Biochemist: The target is a family IIB HAD hydrolase from Selenomonadaceae: MKLAATDFDGTFAPHRQPVPASNIEAVAKWQAAGHKFGICTGRGLSLIEFELKKYPALHPDYLVCNNGAVVVNNKREFLASLCLPQETVKGLLRMSLVRQTKNPMRLLTETDMYLLDTGSTIEFGLVIPMETLSFAEAEAMEKVVQISMRCESVEEAEAVTAEVTKTYPDLIGNINRNYIDFNLKEANKRDGLRRLLKVTGWQPEETLFIGDDQNDLPAVKYFHGYTVETAEPFMKEAATKVYPSVGAMLLAHL

The starting minibinder is: SIFGYLTEEELEMAKRNLAKIYMRRAGKSVDNPDERLEEIKQSDEFPDFIEELERILEEQYDMFRH

Here is the predicted structure of the unmutated complex.
């Protein structure tokens, strides 16, 4: 059997567009041929589930969430979870840069996403309501896998990341424009998929990875993977082949 | 456009929730957000309401995909 893994935003669903029906049809054919399909995303479980419920015909065999920090099967049982140590969560939330910021911050657990009450005036949650936590509530939160900050600039994101990772060298700060995601260092899409295979015991004759963005690049290189026609030139140069869609890739490899 | 990304139900929920925010800013009870939304739709506020809605939804999309 073969295993397919796709990024979601910009790959399985084109940017700011719904998932094409042809992608969903191709997944059904892929699975009917005895192959495995799943999504490998930076999104937390609640955010990817929010999208998946719009597509009742789409049934991933697995999800790799939070850039690899959370791995679940088709029953949403946890196969892997890279939780931040409780003392690390408390320590990070007590840093002066965190206590002094008005930047939006989020805490993501294995299942849910919360806003931290930093005093930000930026409005969120018009479509997905989010509970706001005090600092005291956030410090008591268990099974935190990710802490995120929206900075005002990439320069601020770099400075905050440098300070946090100097204090907590077991963390990685994934920067995308003015956003930072703090996870354990081992959280990445490549290693998330490797943990999936180890825990499930699946031994695919082929692993097909497709992604469109810079954070997909290590997995594309490792799996000799693919990209879509709408991806940036550097992704097309790194990919083994460029497809017009995820569905086209799946059908070509049946 | 971010409006094309959302389902009709999601867009209506977002409008309803922004109307609740407008009610809170005005110091009003948030008991009747549908009534407030209809008032906004019929008023000179509507263009600014739609502009604010789009800005917040763009920010939410960017935050959620990260």
């Amino acid at each position: 059997m073969k295993l397919a893994a796709t990024d979601f935003d910009g790959t399985f669903a084109p940017h700011r567009q719904p998932v094409p029906a042809s992608n969903i049809e191709a997944v059904a054919k892929w699975q009917a041929a005895g192959h495995k399909f799943g999504i490998c995303t930076g999104r937390g479980l609640s955010l990817i589930e929010f999208e998946l419920k719009k597509y009742p015909a789409l049934h991933p065999d697995y999800l790799v969430c939070n850039n690899g920090a959370v791995v679940v099967n088709n029953k949403r049982e946890f196969l892997a979870s890279l939780c931040l140590p409780q003392e690390t969560v408390k320590g990070l939330l007590r840093m002066s840069l965190v206590r002094q910021t008005k930047n939006p911050m989020r805490l993501l657990t294995e299942t849910d996403m919360y806003l931290l009450d930093t005093g930000s005036t930026i409005e969120f949650g018009l479509v997905i309501p989010m509970e706001t936590l005090s600092f005291a509530e956030a410090e008591a939160m268990e099974k935190v896998v990710q802490i995120s900050m929206r900075c005002e600039s990439v320069e601020e994101a770099e400075a905050v990341t440098a300070e946090v990772t100097k204090t907590y060298p077991d963390l990685i700060g994934n920067i995308n424009r003015n956003y930072i995601d703090f996870n354990l260092k081992e959280a990445n899409k490549r290693d998330g998929l490797r943990r999936l295979l180890k825990v499930t015991g699946w031994q695919p004759e082929e692993t097909l990875f497709i992604g469109d963005d810079q954070n997909d690049l290590p997995a594309v290189k490792y799996f000799h993977g693919y990209t879509v026609e709408t991806a940036e030139p550097f992704m097309k140069e790194a990919a083994t082949k460029v497809y017009p869609s995820v569905g086209a890739m799946l059908l070509a490899h049946l | 456009s971010i409006f094309g990304y959302l389902t009709e139900e999601e867009l209506e929920m977002a409008k309803r929730n922004l109307a609740k925010i407008y009610m809170r800013r005005a110091g009003k009870s948030v008991d009747n957000p549908d009534e407030r939304l209809e008032e906004i739709k019929q008023s000179d506020e509507f263009p600014d309401f739609i502009e604010e809605l789009e800005r917040i939804l763009e920010e939410q999309y960017d935050m959620f995909r990260h």

Where do they meet?

Structural biologist: Binder helices 1 and 3 lie against a largely hydrophobic target loop spanning E123 to M130. Helix 3 also reaches the target's R16, R106, R150 and R177. All structures and binding effects here are computed, and none has been tested experimentally.

Biochemist: What does the first trial, M13->Y/F64->L/H66->D, do?

Structural biologist: Originally, M13 rests on target V127, F64 on L47, M113, I128 and M130, and H66 on N176 and Y179. The combination is predicted to be harmful, so the start remains our reference, the best design so far. Y13 adds P129 and D66 forms a salt bridge with R177, while L64 gains a backbone hydrogen bond to R43 but keeps only L47 of its hydrophobic partners. No single substitution can be blamed.

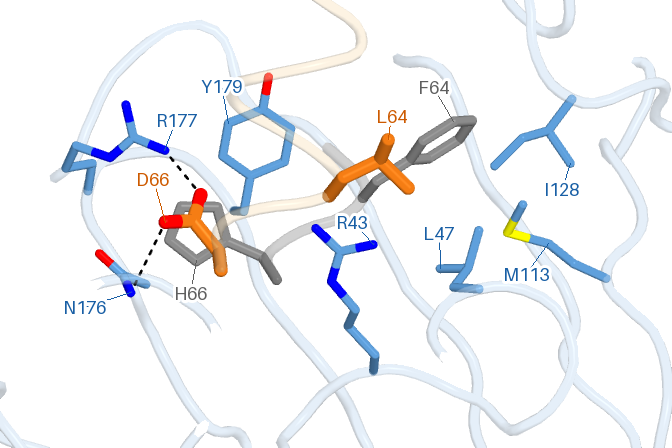
H66->D and F64->L near target L47, N176 and R177, with old side chains gray, new ones orange and target residues blue. In every panel, a dashed line is a polar contact in that particular model; the description keeps to bonds found in a majority of the models.

Biochemist: What about Q60->E in helix 3?

Structural biologist: Q60 hydrogen-bonds to the target backbone at G125, L126 and V127. Glutamate is computed to be favorable, and this design becomes the reference. E60 keeps those bonds and adds I128. A carboxylate accepts hydrogen bonds on both oxygens, which probably suits the loop's backbone NH groups.

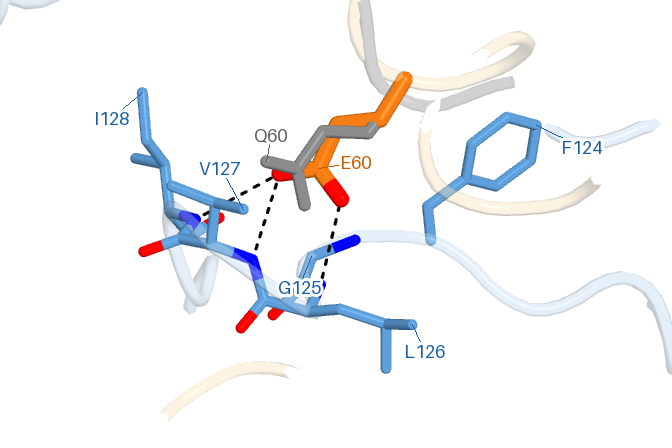
Q60->E beside target residues F124 to I128.

Biochemist: And E59->W/E60->W?

Structural biologist: E59 touches target F124, pairs with R150 and hydrogen-bonds to Y179, while E60 holds the loop. This design is expected to be a much weaker binder and is dropped. W59 lies against I122, F124 and R150, and W60 against F50 and V127. That packing apparently cannot replace the lost polar bonds.

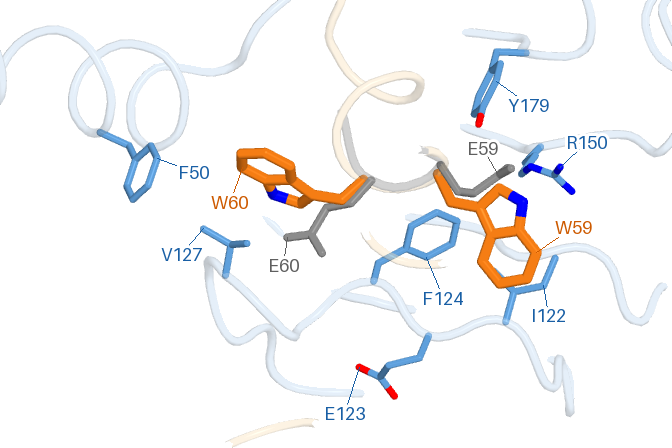
E59->W/E60->W with target F50, F124, V127 and R150.

Biochemist: How does I2->A fare?

Structural biologist: I2, in the binder's opening loop, only grazes target R16. The substitution is predicted to be harmless but brings no gain, so the reference stays. Alanine is just as peripheral, suggesting this side chain contributes little.

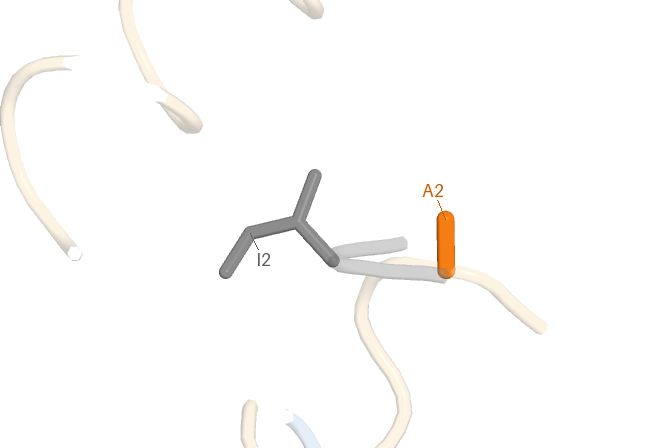
I2->A, with no target residue near enough to be drawn.

Biochemist: What happens with N17->Q/L18->R/E60->W?

Structural biologist: In helix 1, N17 and L18 touch target L126, and N17, like E60, bonds to its backbone. The result is far inferior by the score and is discarded. R18 pairs with E123, but Q17 hardly reaches L126, and W60 trades backbone bonds for hydrophobic packing. Losing E60 is a plausible cause, though this trial doesn't isolate it.

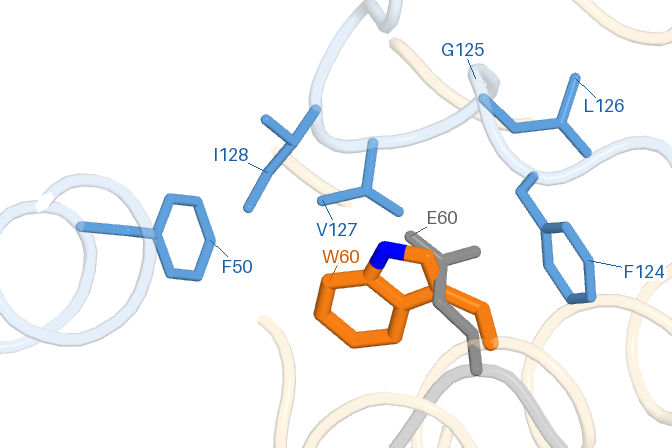
E60->W with target F50 and residues F124 to I128.

Biochemist: And E59->F/Y61->T?

Structural biologist: E59 engages target R150 and Y179, while Y61 hydrogen-bonds to H15 and the backbone of R16. The pair is computed to be strongly unfavorable and isn't kept. F59 touches I122 and R150 without a salt bridge, and T61 makes no lasting contact. Either loss could matter.

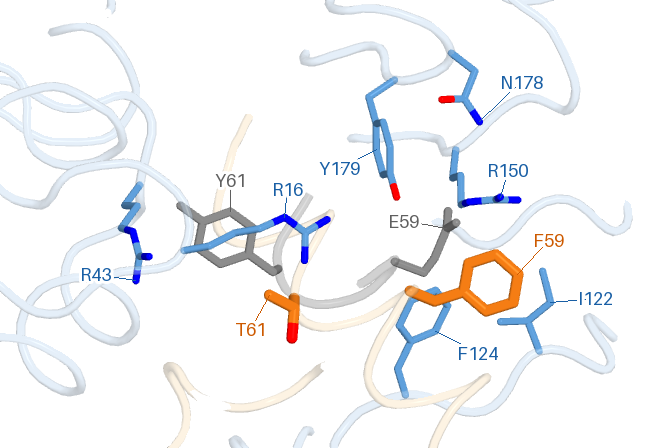
E59->F/Y61->T with target R16, I122, R150 and Y179.

Biochemist: What does reversing a charge with E58->R do?

Structural biologist: E58, in helix 3, forms a salt bridge with target R16. The reversal is predicted to be harmless, leaving the reference in place. R58 lies against R16 despite their like charges, so that bridge seems dispensable.

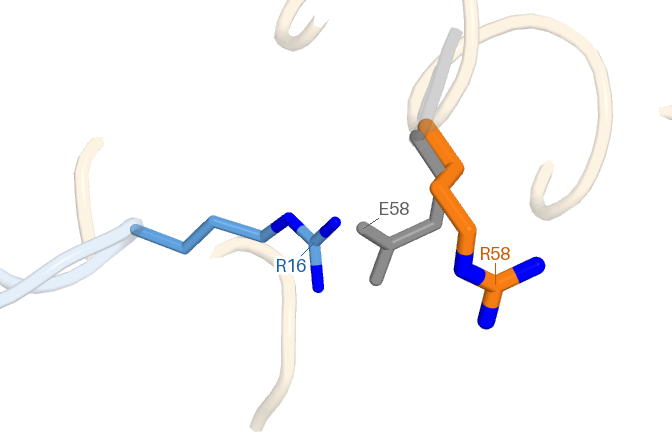
E58->R beside target R16.

Biochemist: How about E60->N?

Structural biologist: E60 bonds to the target backbone from G125 to I128. Asparagine is predicted to be very harmful, so glutamate stays. The binder shifts, and N60 merely brushes E123, R150 and Y179. Shorter than both glutamine and glutamate, it probably cannot reach the loop to anchor it.

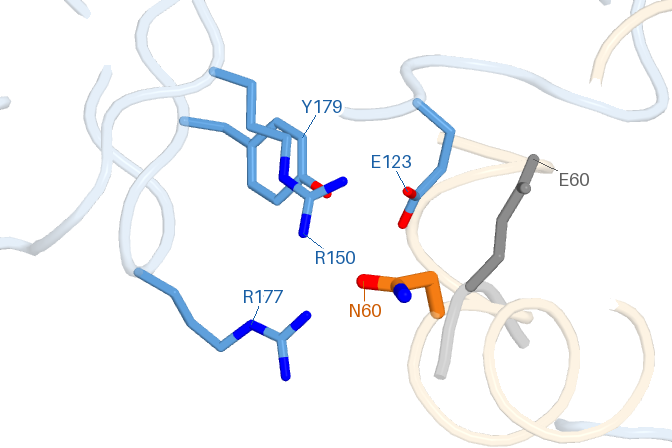
E60->N with target E123, R150 and Y179, the old binder overlaid on the new pose.

Biochemist: And F64->D, at the end of helix 3?

Structural biologist: F64 sits on the target's patch of L47, M113, I128 and M130. The variant is about level by the score and isn't adopted. D64 keeps L47 and pairs with R106, which may offset the lost packing.

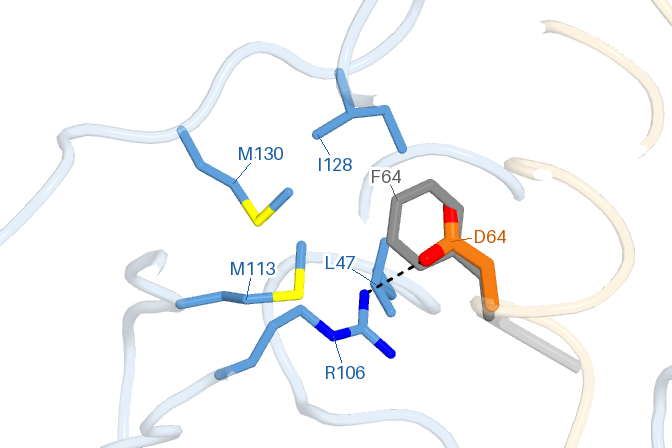
F64->D with target L47, R106, M113, I128 and M130.

Biochemist: What about F64->V?

Structural biologist: This takes the ring off the same patch. The effect is computed to be neutral, and F64 stays. V64 touches L47 and I128 with no compensating salt bridge, which suggests that covering the whole patch is unnecessary.

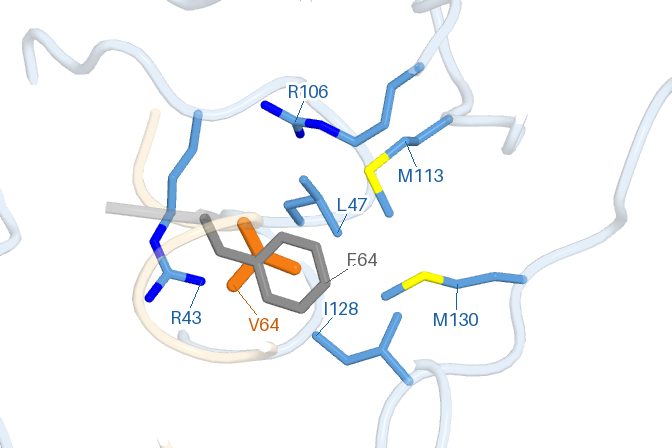
F64->V with target L47, M113, I128 and M130.

Biochemist: How does A14->L/E58->I compare?

Structural biologist: A14, in helix 1, rests on target L126, and E58 pairs with R16. The variant is expected to be a weaker binder and is set aside. L14 adds V127, I58 has no stable partner, and binder L6 and E10 lose contact with V127 and F50, respectively. Since position 58 tolerates arginine, crowding by L14 is plausible, but isoleucine could carry its own cost.

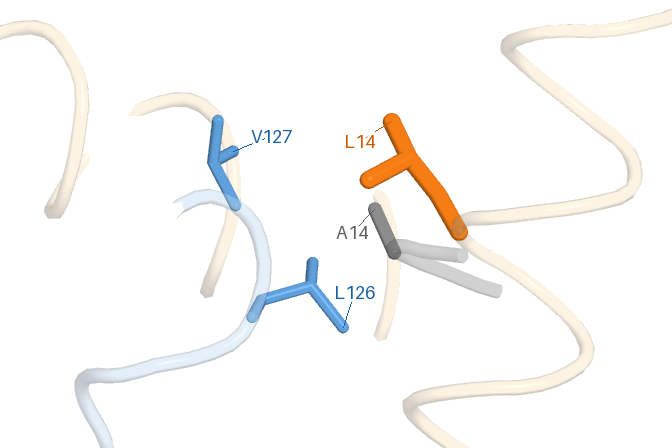
A14->L beside target L126 and V127.

Biochemist: What comes of M63->W/H66->S?

Structural biologist: M63, in helix 3, touches target R106, F124 and M130, and the terminal H66 now hydrogen-bonds to D181. The pair is predicted to be helpful and joins E60 in the reference. W63 nestles among P104, M105, R106, F124, S148, M149, R150 and Y179, hydrogen-bonding to S148, while S66 bonds to R177. The large indole probably fills this pocket better, although serine may share the credit.

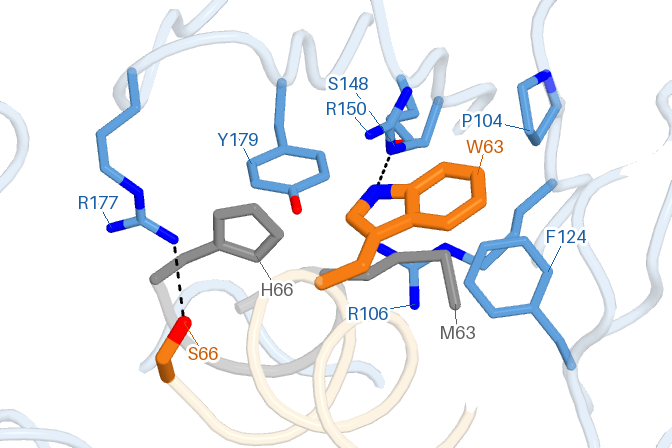
M63->W/H66->S with target R106, F124, S148 and R177.

Biochemist: And L57->F/D62->E/F64->L?

Structural biologist: L57 touches target L126. D62 rests on Y179 and bonds through its backbone to R177, and F64 covers its patch plus R106 and F124. This set is far inferior by the score and is dropped. F57 moves to V127, E62 gains salt bridges with R16 and R177, and L64 keeps L47 and I128. Given the tolerance at 64, added bulk at 57 or 62 may be responsible, but the contacts don't settle it.

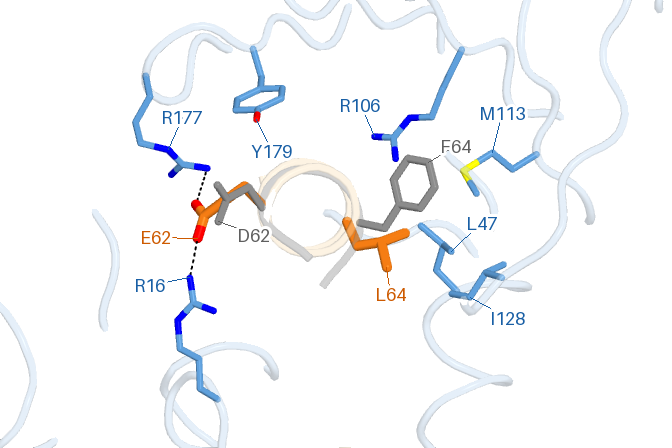
F64->L and D62->E with target R16, L47, I128 and R177.

Biochemist: What about I2->V/L6->Y/F64->N?

Structural biologist: In the opening loop, I2 skims target R16 and L6 touches V127, while F64 occupies its patch. Predicted binding is essentially unchanged, and so the reference holds. V2 and Y6 keep the same partners, and N64 touches L47 and hydrogen-bonds to R106. Position 64 again seems permissive.

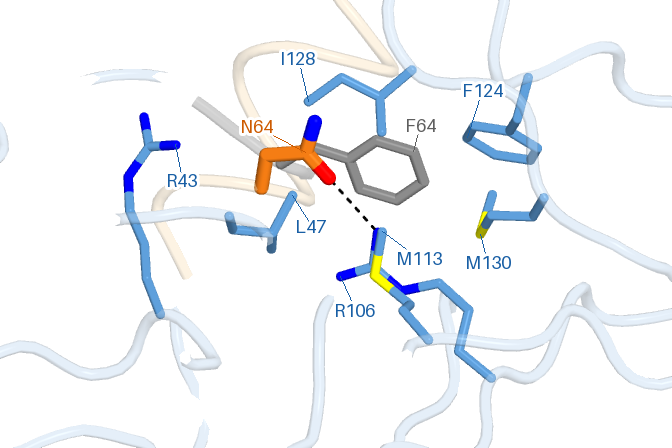
F64->N with target L47, R106, M113 and F124.

Biochemist: How does Y5->A/I56->T/D62->N turn out?

Structural biologist: Y5, in the opening loop, lies against target R16 and Q17. In helix 3, I56 touches E123 and L126, and D62 meets R177 and Y179. This design is expected to be a stronger binder and becomes the reference. A5 keeps only R16, T56 retains its partners, and N62 adds a hydrogen bond to R16. That bond may help, but the three effects can't be separated.

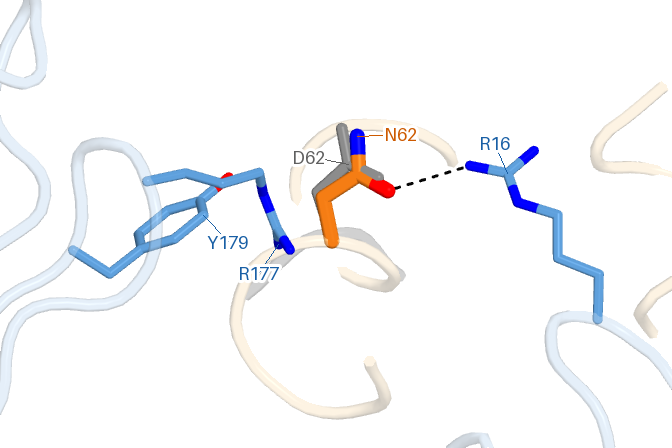
D62->N with target R16, R177 and Y179.

Biochemist: And F64->N/R65->H?

Structural biologist: F64 still covers its patch. R65, in the tail, pairs with target E51 and touches R43 and I128, close to the positive charges of R43 and K54. The change is computed to be neutral and isn't retained. N64 touches L47 and bonds to R106 and R43, while H65 touches D9 and bonds to R43. New hydrogen bonds and reduced repulsion may balance the lost packing and salt bridge.

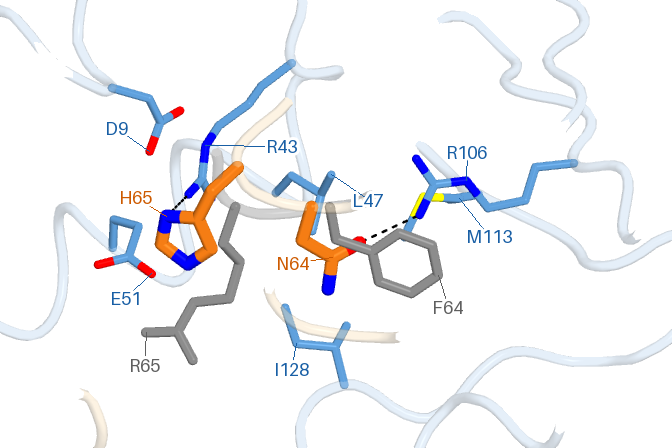
F64->N/R65->H with target D9, R43, E51 and R106.

Biochemist: Which design is best overall?

Structural biologist: The one carrying Y5->A/I56->T/Q60->E/D62->N/M63->W/H66->S is far superior to the start by the score, and its interface is predicted with confidence. Its sequence is: SIFGALTEEELEMAKRNLAKIYMRRAGKSVDNPDERLEEIKQSDEFPDFIEELERTLEEEYNWFRS

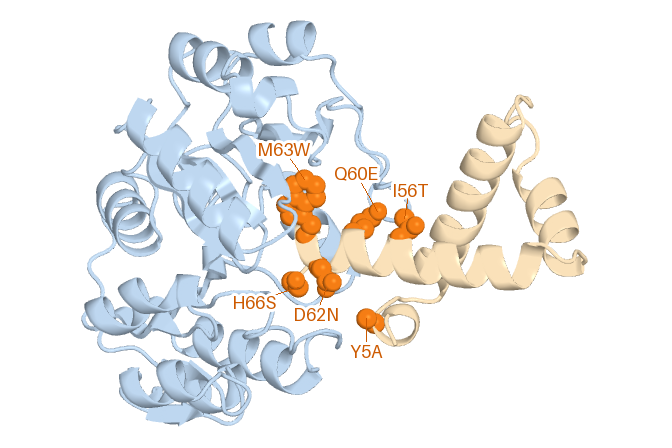
The final complex, with the target pale blue, the binder pale orange and side chains that differ from the start as orange spheres.

Biochemist: So what does this target want from a binder?

Structural biologist: Most clearly, the predictions favor glutamate at binder position 60, long enough to accept hydrogen bonds from the target backbone at G125 to I128. They also favor tryptophan at 63, in the pocket by S148, and a neutral amide at 62 near R16, though both arrive with other substitutions. The best design keeps acidic E59 against R150, aromatic Y61 against R16, and small A14, polar N17 and aliphatic L18 and L57 around L126.

Binder positions 2, 58 and 64 tolerate the single substitutions tried. The predictions argue against shortening residue 60 to asparagine, and against combinations that replace the glutamates at 59 or 60 with aromatics. Extra bulk at 14 or 57 also looks risky, on less direct evidence.